The target was a bacterial DUF3850 domain-containing protein: MKVVKKKILPEYFRVVRARKKNFEIRVDEDNVQVGDLLILEEWDGFYTGNSVRRHVKYVLRDAPSLGLKPGYCIISW

The starting binder was an antibody Fv: VH: EVKLVESGGGLVKPGGSLKLSCAASGFTIRNYAMSWVRQTADKRLEWVASINRGGLAKYSGSVKGRFTISRDIARNILYLQMSSLRSEDTAMYYCARFNHYYEAFDHWGQGTLVTVSS VL: DVVVTQTPLSLPVSLGDQASISCRSSEVPSSSVTSSVSEWYLQKPGQSPKLLIYKVSNRAPGVPDRFSGSGSGTDFTLKISRVEAEDLGVYYCFDRSRSTLKFGGGTKLEIK

In silico complex, binder last:
């Protein structure tokens, strides 16, 4: 299990914190895996000091037939 | 065309106050994090303060408690209120726009000179 | 406090030379940022700074391909493959990590 930190804009942070948005679409640069801890840090030109932590439950990769741009993944929790 | 024009610089005595303005055109400052960056005579650059789109401000340790960043969204102007000025605050003050896609300062103004001297 | 050290402070070159400028942060990034230094700026004589490199290695619009940025962790490099007269000025790296918003001390690129 690794810890992966990613920036998130305030408008998305609010809905993730409220547990209304349970996924992120990201460039697949950190090899995020099921069971990893994802820390989403609110950021708007600088870090605000707010964050949320989520355990990764599923990662969609290599799905161009579903419209996922090559090199991207969908991380869900 | 994006433009940033700083004004309000001048000569001030230690302990004094001064308010800088940065007039923005070609974009709406509400939609960007904005910053002040200063350059001393030795050409060193120092980040001074930033204000994000939501109005949250952050300051360098060297100015915290003495400087206030603010903005007038209706007039599209960024401000820096400086108080308790010291000789080390002598610098060219730049206004800079933060581009969220580049995650960097993509436009800078020409600067306004602040001289703090007895 | 975090210190951002830029070397060399002065870099005299002949036109057409390769130039290399180093930037080091005294602390490892503590956030999701994979590097502490993210941008490079160029200030030409009599001008304001301009964005040269963003996100470690990406050229800003209009920046020629002779400029390249690289690095990770605390160590970062800007390279110019063939220096031209328009490249002269002072180069600054910038540490935008979670706890630090600091410029390097600058490197003056000048003709010897």
């Amino acid at each position: 299990m690794k810890v992966v930190k990613k920036k998130i804009l305030p408008e998305y942070f609010r809905v993730v914190r409220a547990r209304k948005k349970n996924f992120e679409i990201r460039v697949d640069e950190d090899n995020v895996q099921v069971g990893d801890l994802l820390i989403l840090e609110e950021w708007d030109g600088f870090y605000t000091g707010n964050s949320v932590r989520r355990h990764v439950k599923y990662v969609l990769r290599d799905a161009p037939s579903l419209g996922l741009k090559p090199g991207y993944c969908i991380i869900s929790w | 065309e994006v433009k940033l024009v700083e004004s309000g610089g001048g000569l001030v005595k230690p302990g004094g106050s001064l308010k800088l303005s940065c007039a923005a055109s070609g974009f709406t400052i509400r939609n960007y994090a904005m910053s002040w960056v200063r350059q001393t005579a030795d050409k060193r650059l120092e980040w001074v303060a930033s204000i994000n789109r939501g109005g949250l401000a952050k300051y360098s340790g060297s100015v915290k408690g003495r400087f206030t960043i603010s903005r007038d969204i209706a007039r599209n102007i960024l401000y820096l209120q400086m108080s308790s000025l010291r000789s080390e605050d002598t610098a060219m003050y730049y206004c800079a726009r933060f581009n969220h896609y580049y995650e960097a300062f993509d436009h800078w103004g020409q600067g306004t000179l602040v001289t703090v001297s007895s | 406090d975090v210190v951002v050290t830029q070397t060399p402070l002065s870099l005299p070159v002949s036109l057409g030379d390769q130039a290399s400028i180093s930037c080091r942060s005294s602390e490892v990034p503590s956030s999701s940022v994979t590097s502490s230094v993210s941008e490079w700026y160029l200030q030409k004589p009599g001008q304001s700074p301009k964005l040269l490199i963003y996100k470690v290695s990406n050229r800003a619009p209009g920046v020629p391909d002779r400029f390249s940025g690289s690095g990770s962790g605390t160590d970062f490099t800007l390279k110019i493959s063939r220096v031209e007269a328009e490249d002269l000025g002072v180069y600054y790296c910038f540490d935008r990590s979670r706890s630090t918003l600091k410029f390097g001390g600058g490197t003056k690129l000048e003709i010897k």

Residues are numbered sequentially along each chain. Every structure here was modelled, and every effect on binding was computed rather than measured.

The site centred on the target's W43, at the end of a strand, and the loop from D44 to T48. Heavy CDR-H2 lay against D44, F46 and T48, and CDR-H3 against W43, G45 and K7. The light chain reached K5, E41 and Y47. Each variant was compared with the parent, the best design up to that point.

The variant with E to D at heavy position 103, S to L at light 31 and R to L at light 98 was predicted to bind worse. In the parent, heavy E103 formed a salt bridge with the target's K7, and light R98 another with E41. Shortening one side chain and removing the other's charge may have cost both, but no reliable pose emerged to check this.

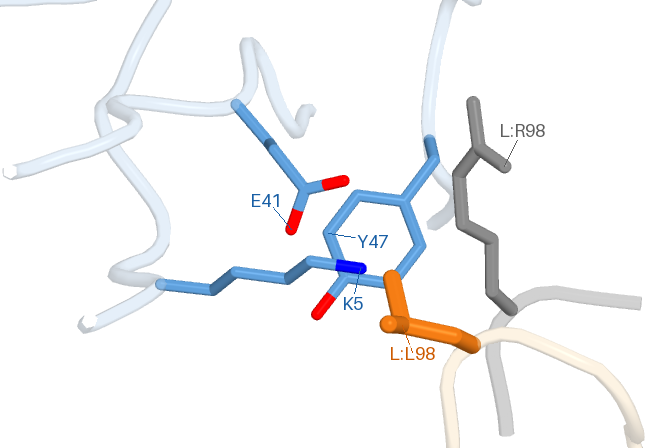
R to L at light 98 near the target's K5, E41 and Y47, with the old side chain gray, the new one orange and target residues blue. Here and below, any dashes link polar atoms that lie close in one sampled model; the discussion ignores those that don't recur across predictions.

L to F at heavy 56 with K to I at heavy 58 made for an essentially unchanged binder in the prediction. Both original residues rested on the target's F46, and both replacements could offer it nonpolar surface. Their placement was uncertain, however, and the parent stayed.

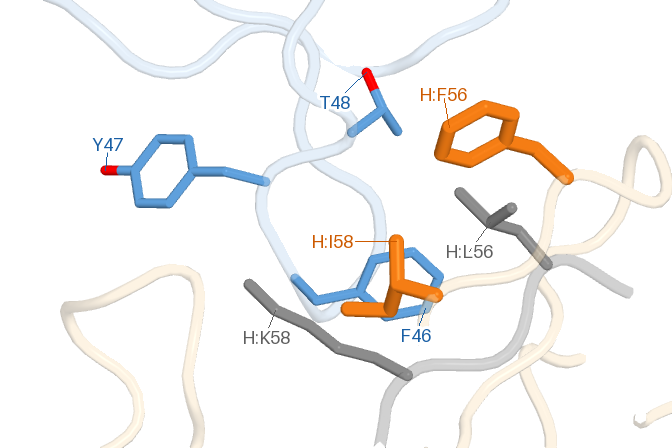
L to F at heavy 56 and K to I at heavy 58, beside the target's F46, Y47 and T48.

S to R at heavy 50 with R to Y at heavy 53 underperformed the parent in the model. Heavy S50 had sat against F46, leaving perhaps little room for arginine. Heavy R53 had held D44 through a backbone hydrogen bond and a salt bridge, and tyrosine cannot supply that charge. Without a dependable pose, either explanation remained conjecture.

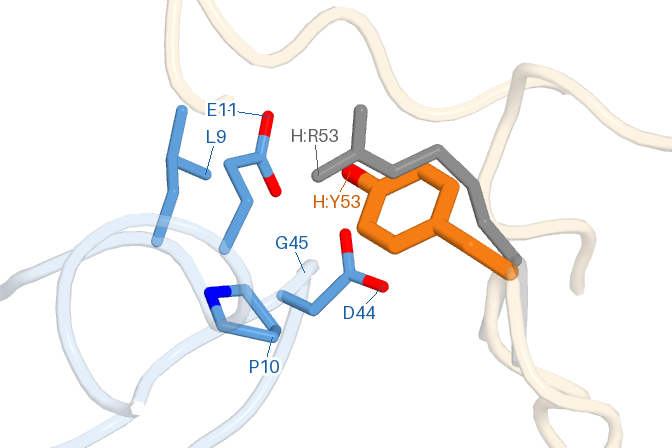
R to Y at heavy 53, laid onto the parent's pose near the target's P10, D44 and G45.

Introducing N to F at heavy 52 and L to F at heavy 56 gave looser predicted binding. Heavy N52 had fitted against D44 and F46. The variant could not be placed confidently, but since F56 had appeared in a neutral pair, crowding by the ring at 52 was the likelier cause.

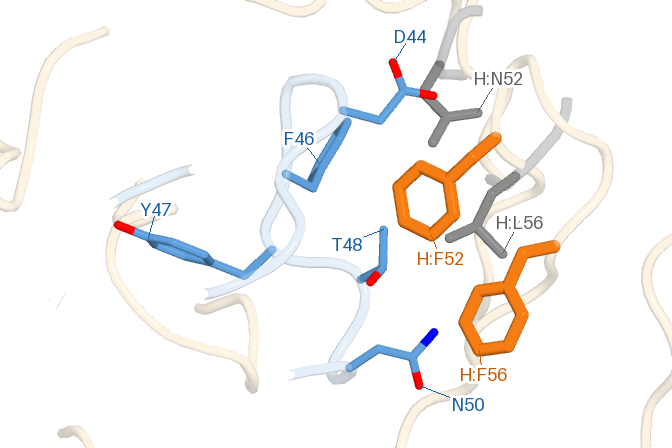
N to F at heavy 52 and L to F at heavy 56, by the target's D44, F46 and T48.

The variant combining L to G at heavy 56, S to M at light 32 and V to D at light 33 was expected to bind worse. Glycine removed the side chain covering F46 and T48, while methionine could not replace the serine hydroxyl, the likely partner of the K5 backbone. Light V33 had made no lasting contact. The pose was unresolved, and the causes could not be separated.

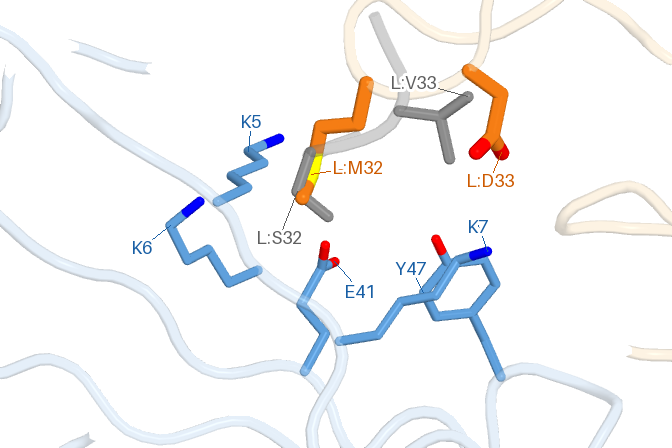
S to M at light 32 and V to D at light 33, near the target's K5, K7 and E41.

F to K at heavy 98 made for a worse predicted binder. This CDR-H3 ring had lain against W43 and G45. No trustworthy pose was found, but a flexible, charged side chain is plausibly a poor match for an indole ring and a bare stretch of backbone.

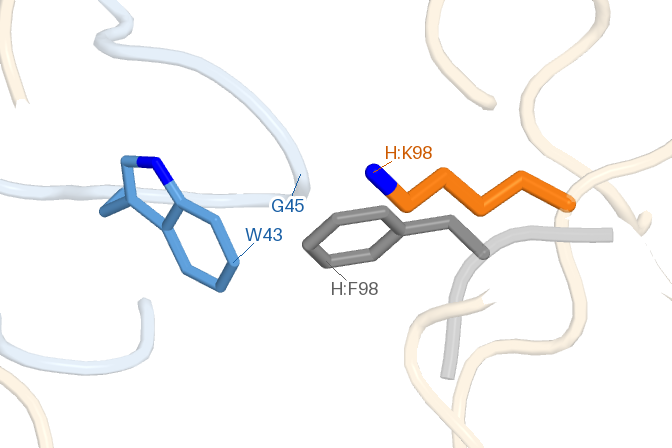
F to K at heavy 98, with the target's W43 and G45.

N to A at heavy 52 outperformed the parent in the model and was carried forward. Alanine still touched D44 and F46. Around it, heavy F98 gained contact with D44 and light L101 with F46, while heavy L56 left F46 and light R98 eased off Y47. The smaller side chain probably let the target loop settle differently between the chains, a reminder that removing atoms can improve a fit.

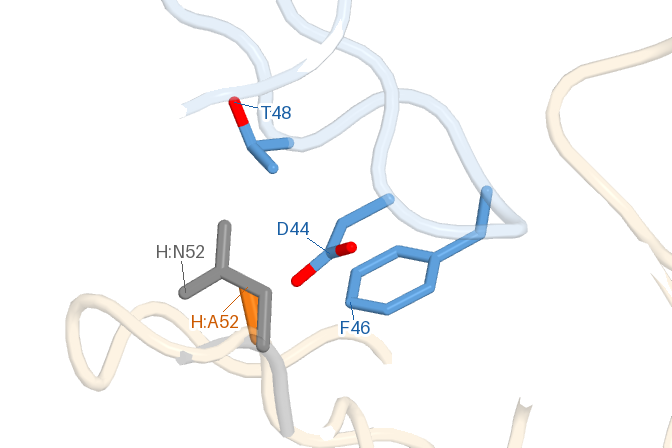
N to A at heavy 52 near the target's D44, F46 and T48, with the old binder laid onto the new pose.

With L to I at light 101, the computed binding loosened. This CDR-L3 leucine had pressed on F46, whereas isoleucine only grazed G45. The two are equally large and similarly hydrophobic, so branching closer to the backbone apparently put the bulk in the wrong place.

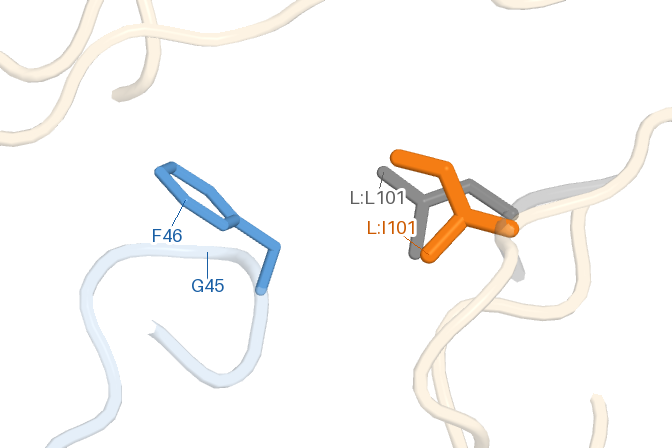
L to I at light 101, beside the target's G45 and F46.

The variant with K to G at heavy 58 and V to K at light 33 was predicted to bind far better, and became the parent. Heavy K58 had leaned on F46 and T48, and glycine only brushed F46. Light V33 had skimmed Y47, but lysine reached E29, resting against it and hydrogen bonding to its backbone. A positive side chain suits that acidic spot, and trimming heavy 58 may have relieved crowding, though neither was tested alone.

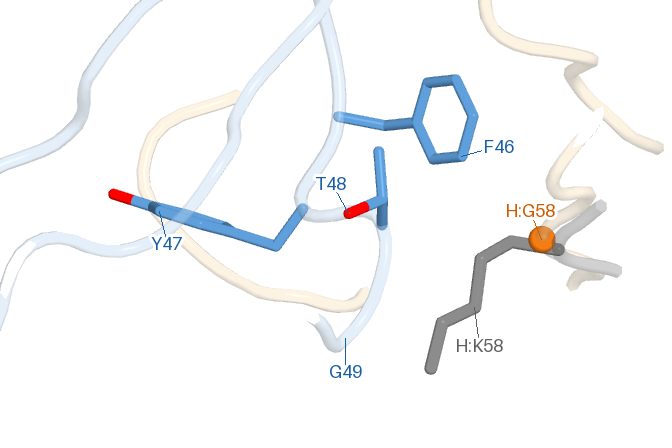
K to G at heavy 58, along the target's F46 to G49.

E to Y at heavy 103 with K to H at light 33 made for a binder of about the same predicted strength, so the parent stayed. Tyrosine kept the contact with W43 but lost the K7 salt bridge. Histidine stayed against E29 without the hydrogen bond. Either those polar links mattered little, or the new rings made up for them.

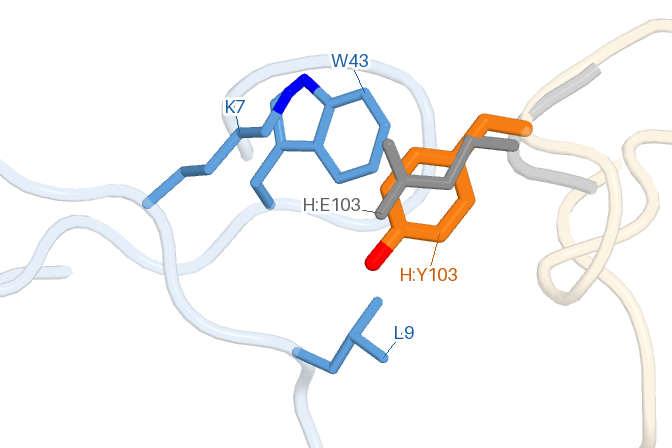
E to Y at heavy 103, near the target's K7, L9 and W43.

I to V at heavy 51, G to Q at heavy 58 and S to K at light 97 together fell short of the parent in the model. Heavy 51 remained marginal, and light 97 lost its faint touch on Y47. Glutamine met F46 and hydrogen bonded to the T48 backbone, and light R96 gained packing on G45. However, light L101 came off F46, and light R98, though bridging to E41, sat near the like-charged K5. The added contacts apparently did not repay these costs.

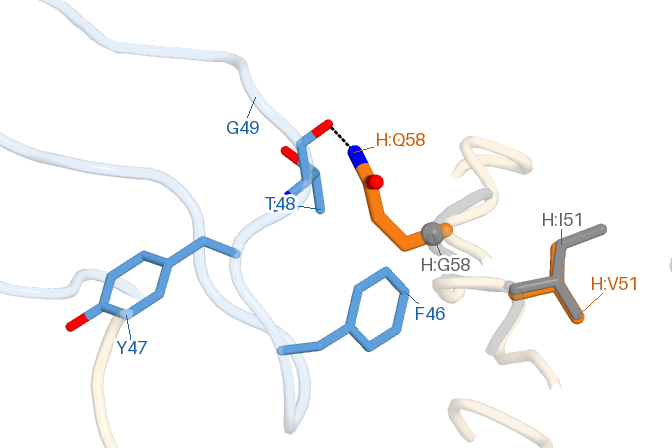
G to Q at heavy 58 and I to V at heavy 51, near the target's F46 to G49.

Introducing I to T at heavy 51, L to A at heavy 56 and H to L at heavy 100 gave tighter predicted binding, and all three were kept. Threonine still only brushed F46, alanine retained T48, and leucine took over the contact with L9, a natural hydrophobic pairing. Heavy R53 lost packing on P10 and D44, and heavy E103 its bridge to K7. The contacts did not clearly explain the gain or single out a substitution.

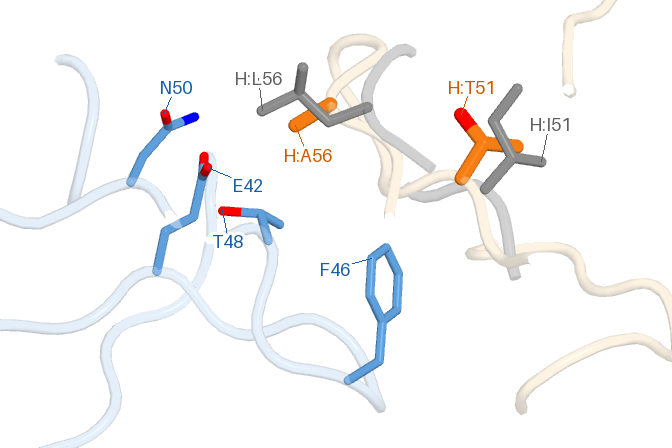
L to A at heavy 56 and I to T at heavy 51, near the target's F46, T48 and N50.

The variant with A to P at heavy 52 was predicted to bind far worse. Proline still touched D44 and F46, and heavy E103 even regained K7, but heavy A56 lost T48. That modest change hardly accounts for the drop. Proline restricts the backbone and lacks an amide hydrogen, so it may have strained CDR-H2.

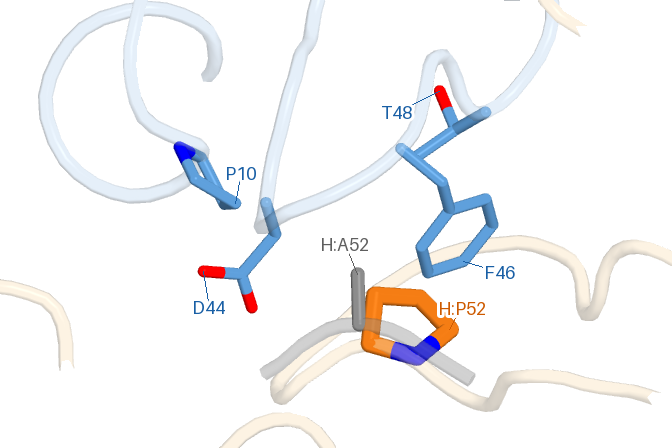
A to P at heavy 52, with the target's P10, D44, F46 and T48.

F to M at heavy 98 made for a worse binder in the calculation. Phenylalanine had spanned W43, D44 and G45, while methionine reached only G45. Taken with the earlier lysine, this suggested that the position needed a broad ring, and that hydrophobicity alone was insufficient.

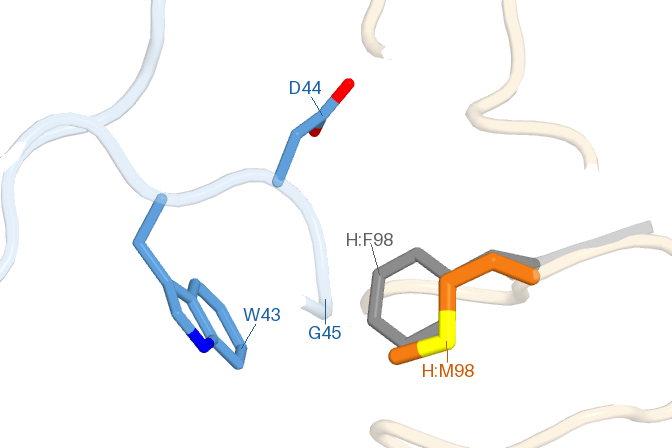
F to M at heavy 98, against the target's W43, D44 and G45.

A to I at heavy 56 underperformed the parent in the model. Both residues touched T48, so the contacts offered no explanation. The extra bulk found no new partner, although phenylalanine's earlier neutral showing argued against a simple size limit.

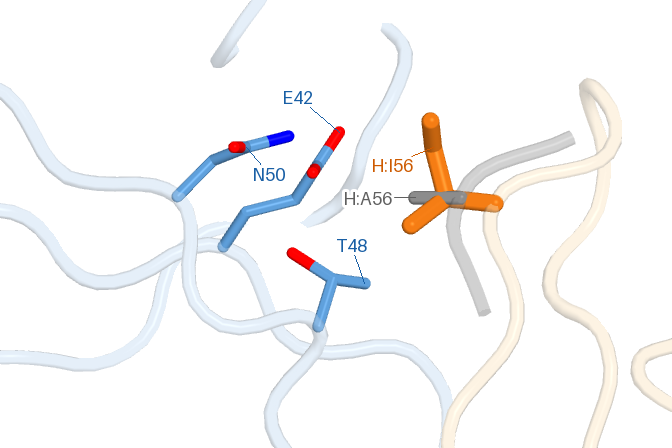
A to I at heavy 56, near the target's E42, T48 and N50.

With L to G at heavy 100 and R to S at light 96, predicted binding became far looser. Glycine all but abandoned L9. Serine lost the arginine's hydrogen bond to the G45 backbone and only skimmed W43 and Y47. Heavy R53 recovered P10 and heavy E103 recovered K7, evidently without compensating. Either substitution could have dominated the loss.

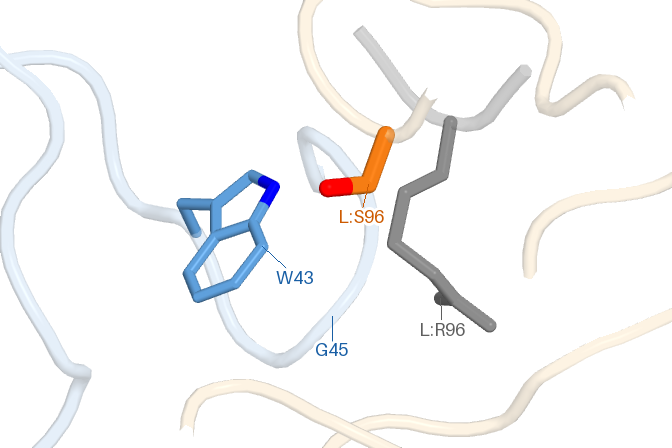
R to S at light 96, beside the target's W43 and G45.

The light chain variant with K to I at 33, T to L at 34 and R to L at 98 was expected to bind worse. Isoleucine lost E29, which L34 only grazed, and position 98 stayed at the fringe of Y47. Light R96 gained packing on G45, but offering nonpolar side chains to an acidic spot was probably a poor trade.

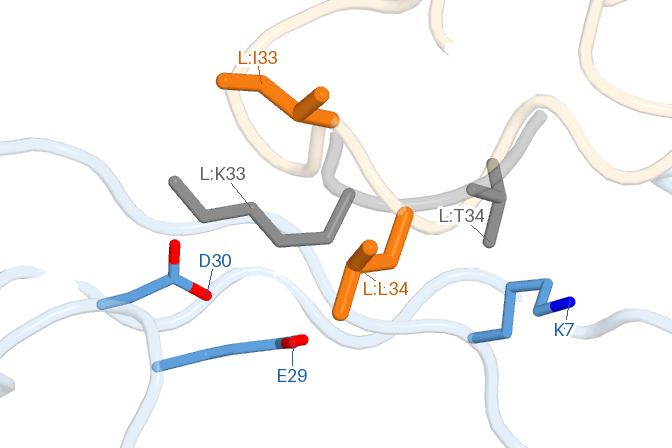
K to I at light 33 and T to L at light 34, near the target's K7, E29 and D30.

The best design overall carried heavy T51, A52, A56, G58 and L100 with light K33. It had a confidently modelled interface and was predicted to bind far better than the start: VH: EVKLVESGGGLVKPGGSLKLSCAASGFTIRNYAMSWVRQTADKRLEWVASTARGGAAGYSGSVKGRFTISRDIARNILYLQMSSLRSEDTAMYYCARFNLYYEAFDHWGQGTLVTVSS VL: DVVVTQTPLSLPVSLGDQASISCRSSEVPSSSKTSSVSEWYLQKPGQSPKLLIYKVSNRAPGVPDRFSGSGSGTDFTLKISRVEAEDLGVYYCFDRSRSTLKFGGGTKLEIK

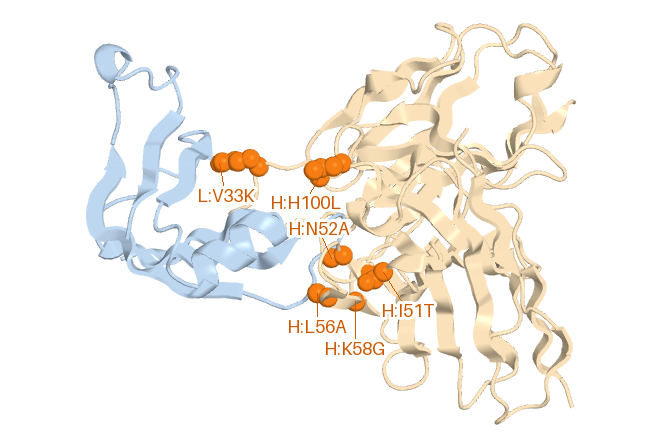
The final complex, with the target pale blue, the binder pale orange and side chains that differ from the start as orange spheres.

For this target, the predictions favor a close fit around W43 to T48. They favor an aromatic ring at heavy 98 across W43, D44 and G45, alanine at heavy 52 against D44 and F46, and leucine at light 101 on F46. The best model also paired heavy R53 with D44, light R96 with the G45 backbone, heavy L100 with L9 and light K33 with E29, and kept heavy 50, 56 and 58 small, though most of these choices were tested only in combination. The K7 salt bridge appeared dispensable. The predictions argue against proline, and probably a large ring, at heavy 52, flexible chains at heavy 98, isoleucine at heavy 56 or light 101, and trading the residue facing E29 for a purely nonpolar one.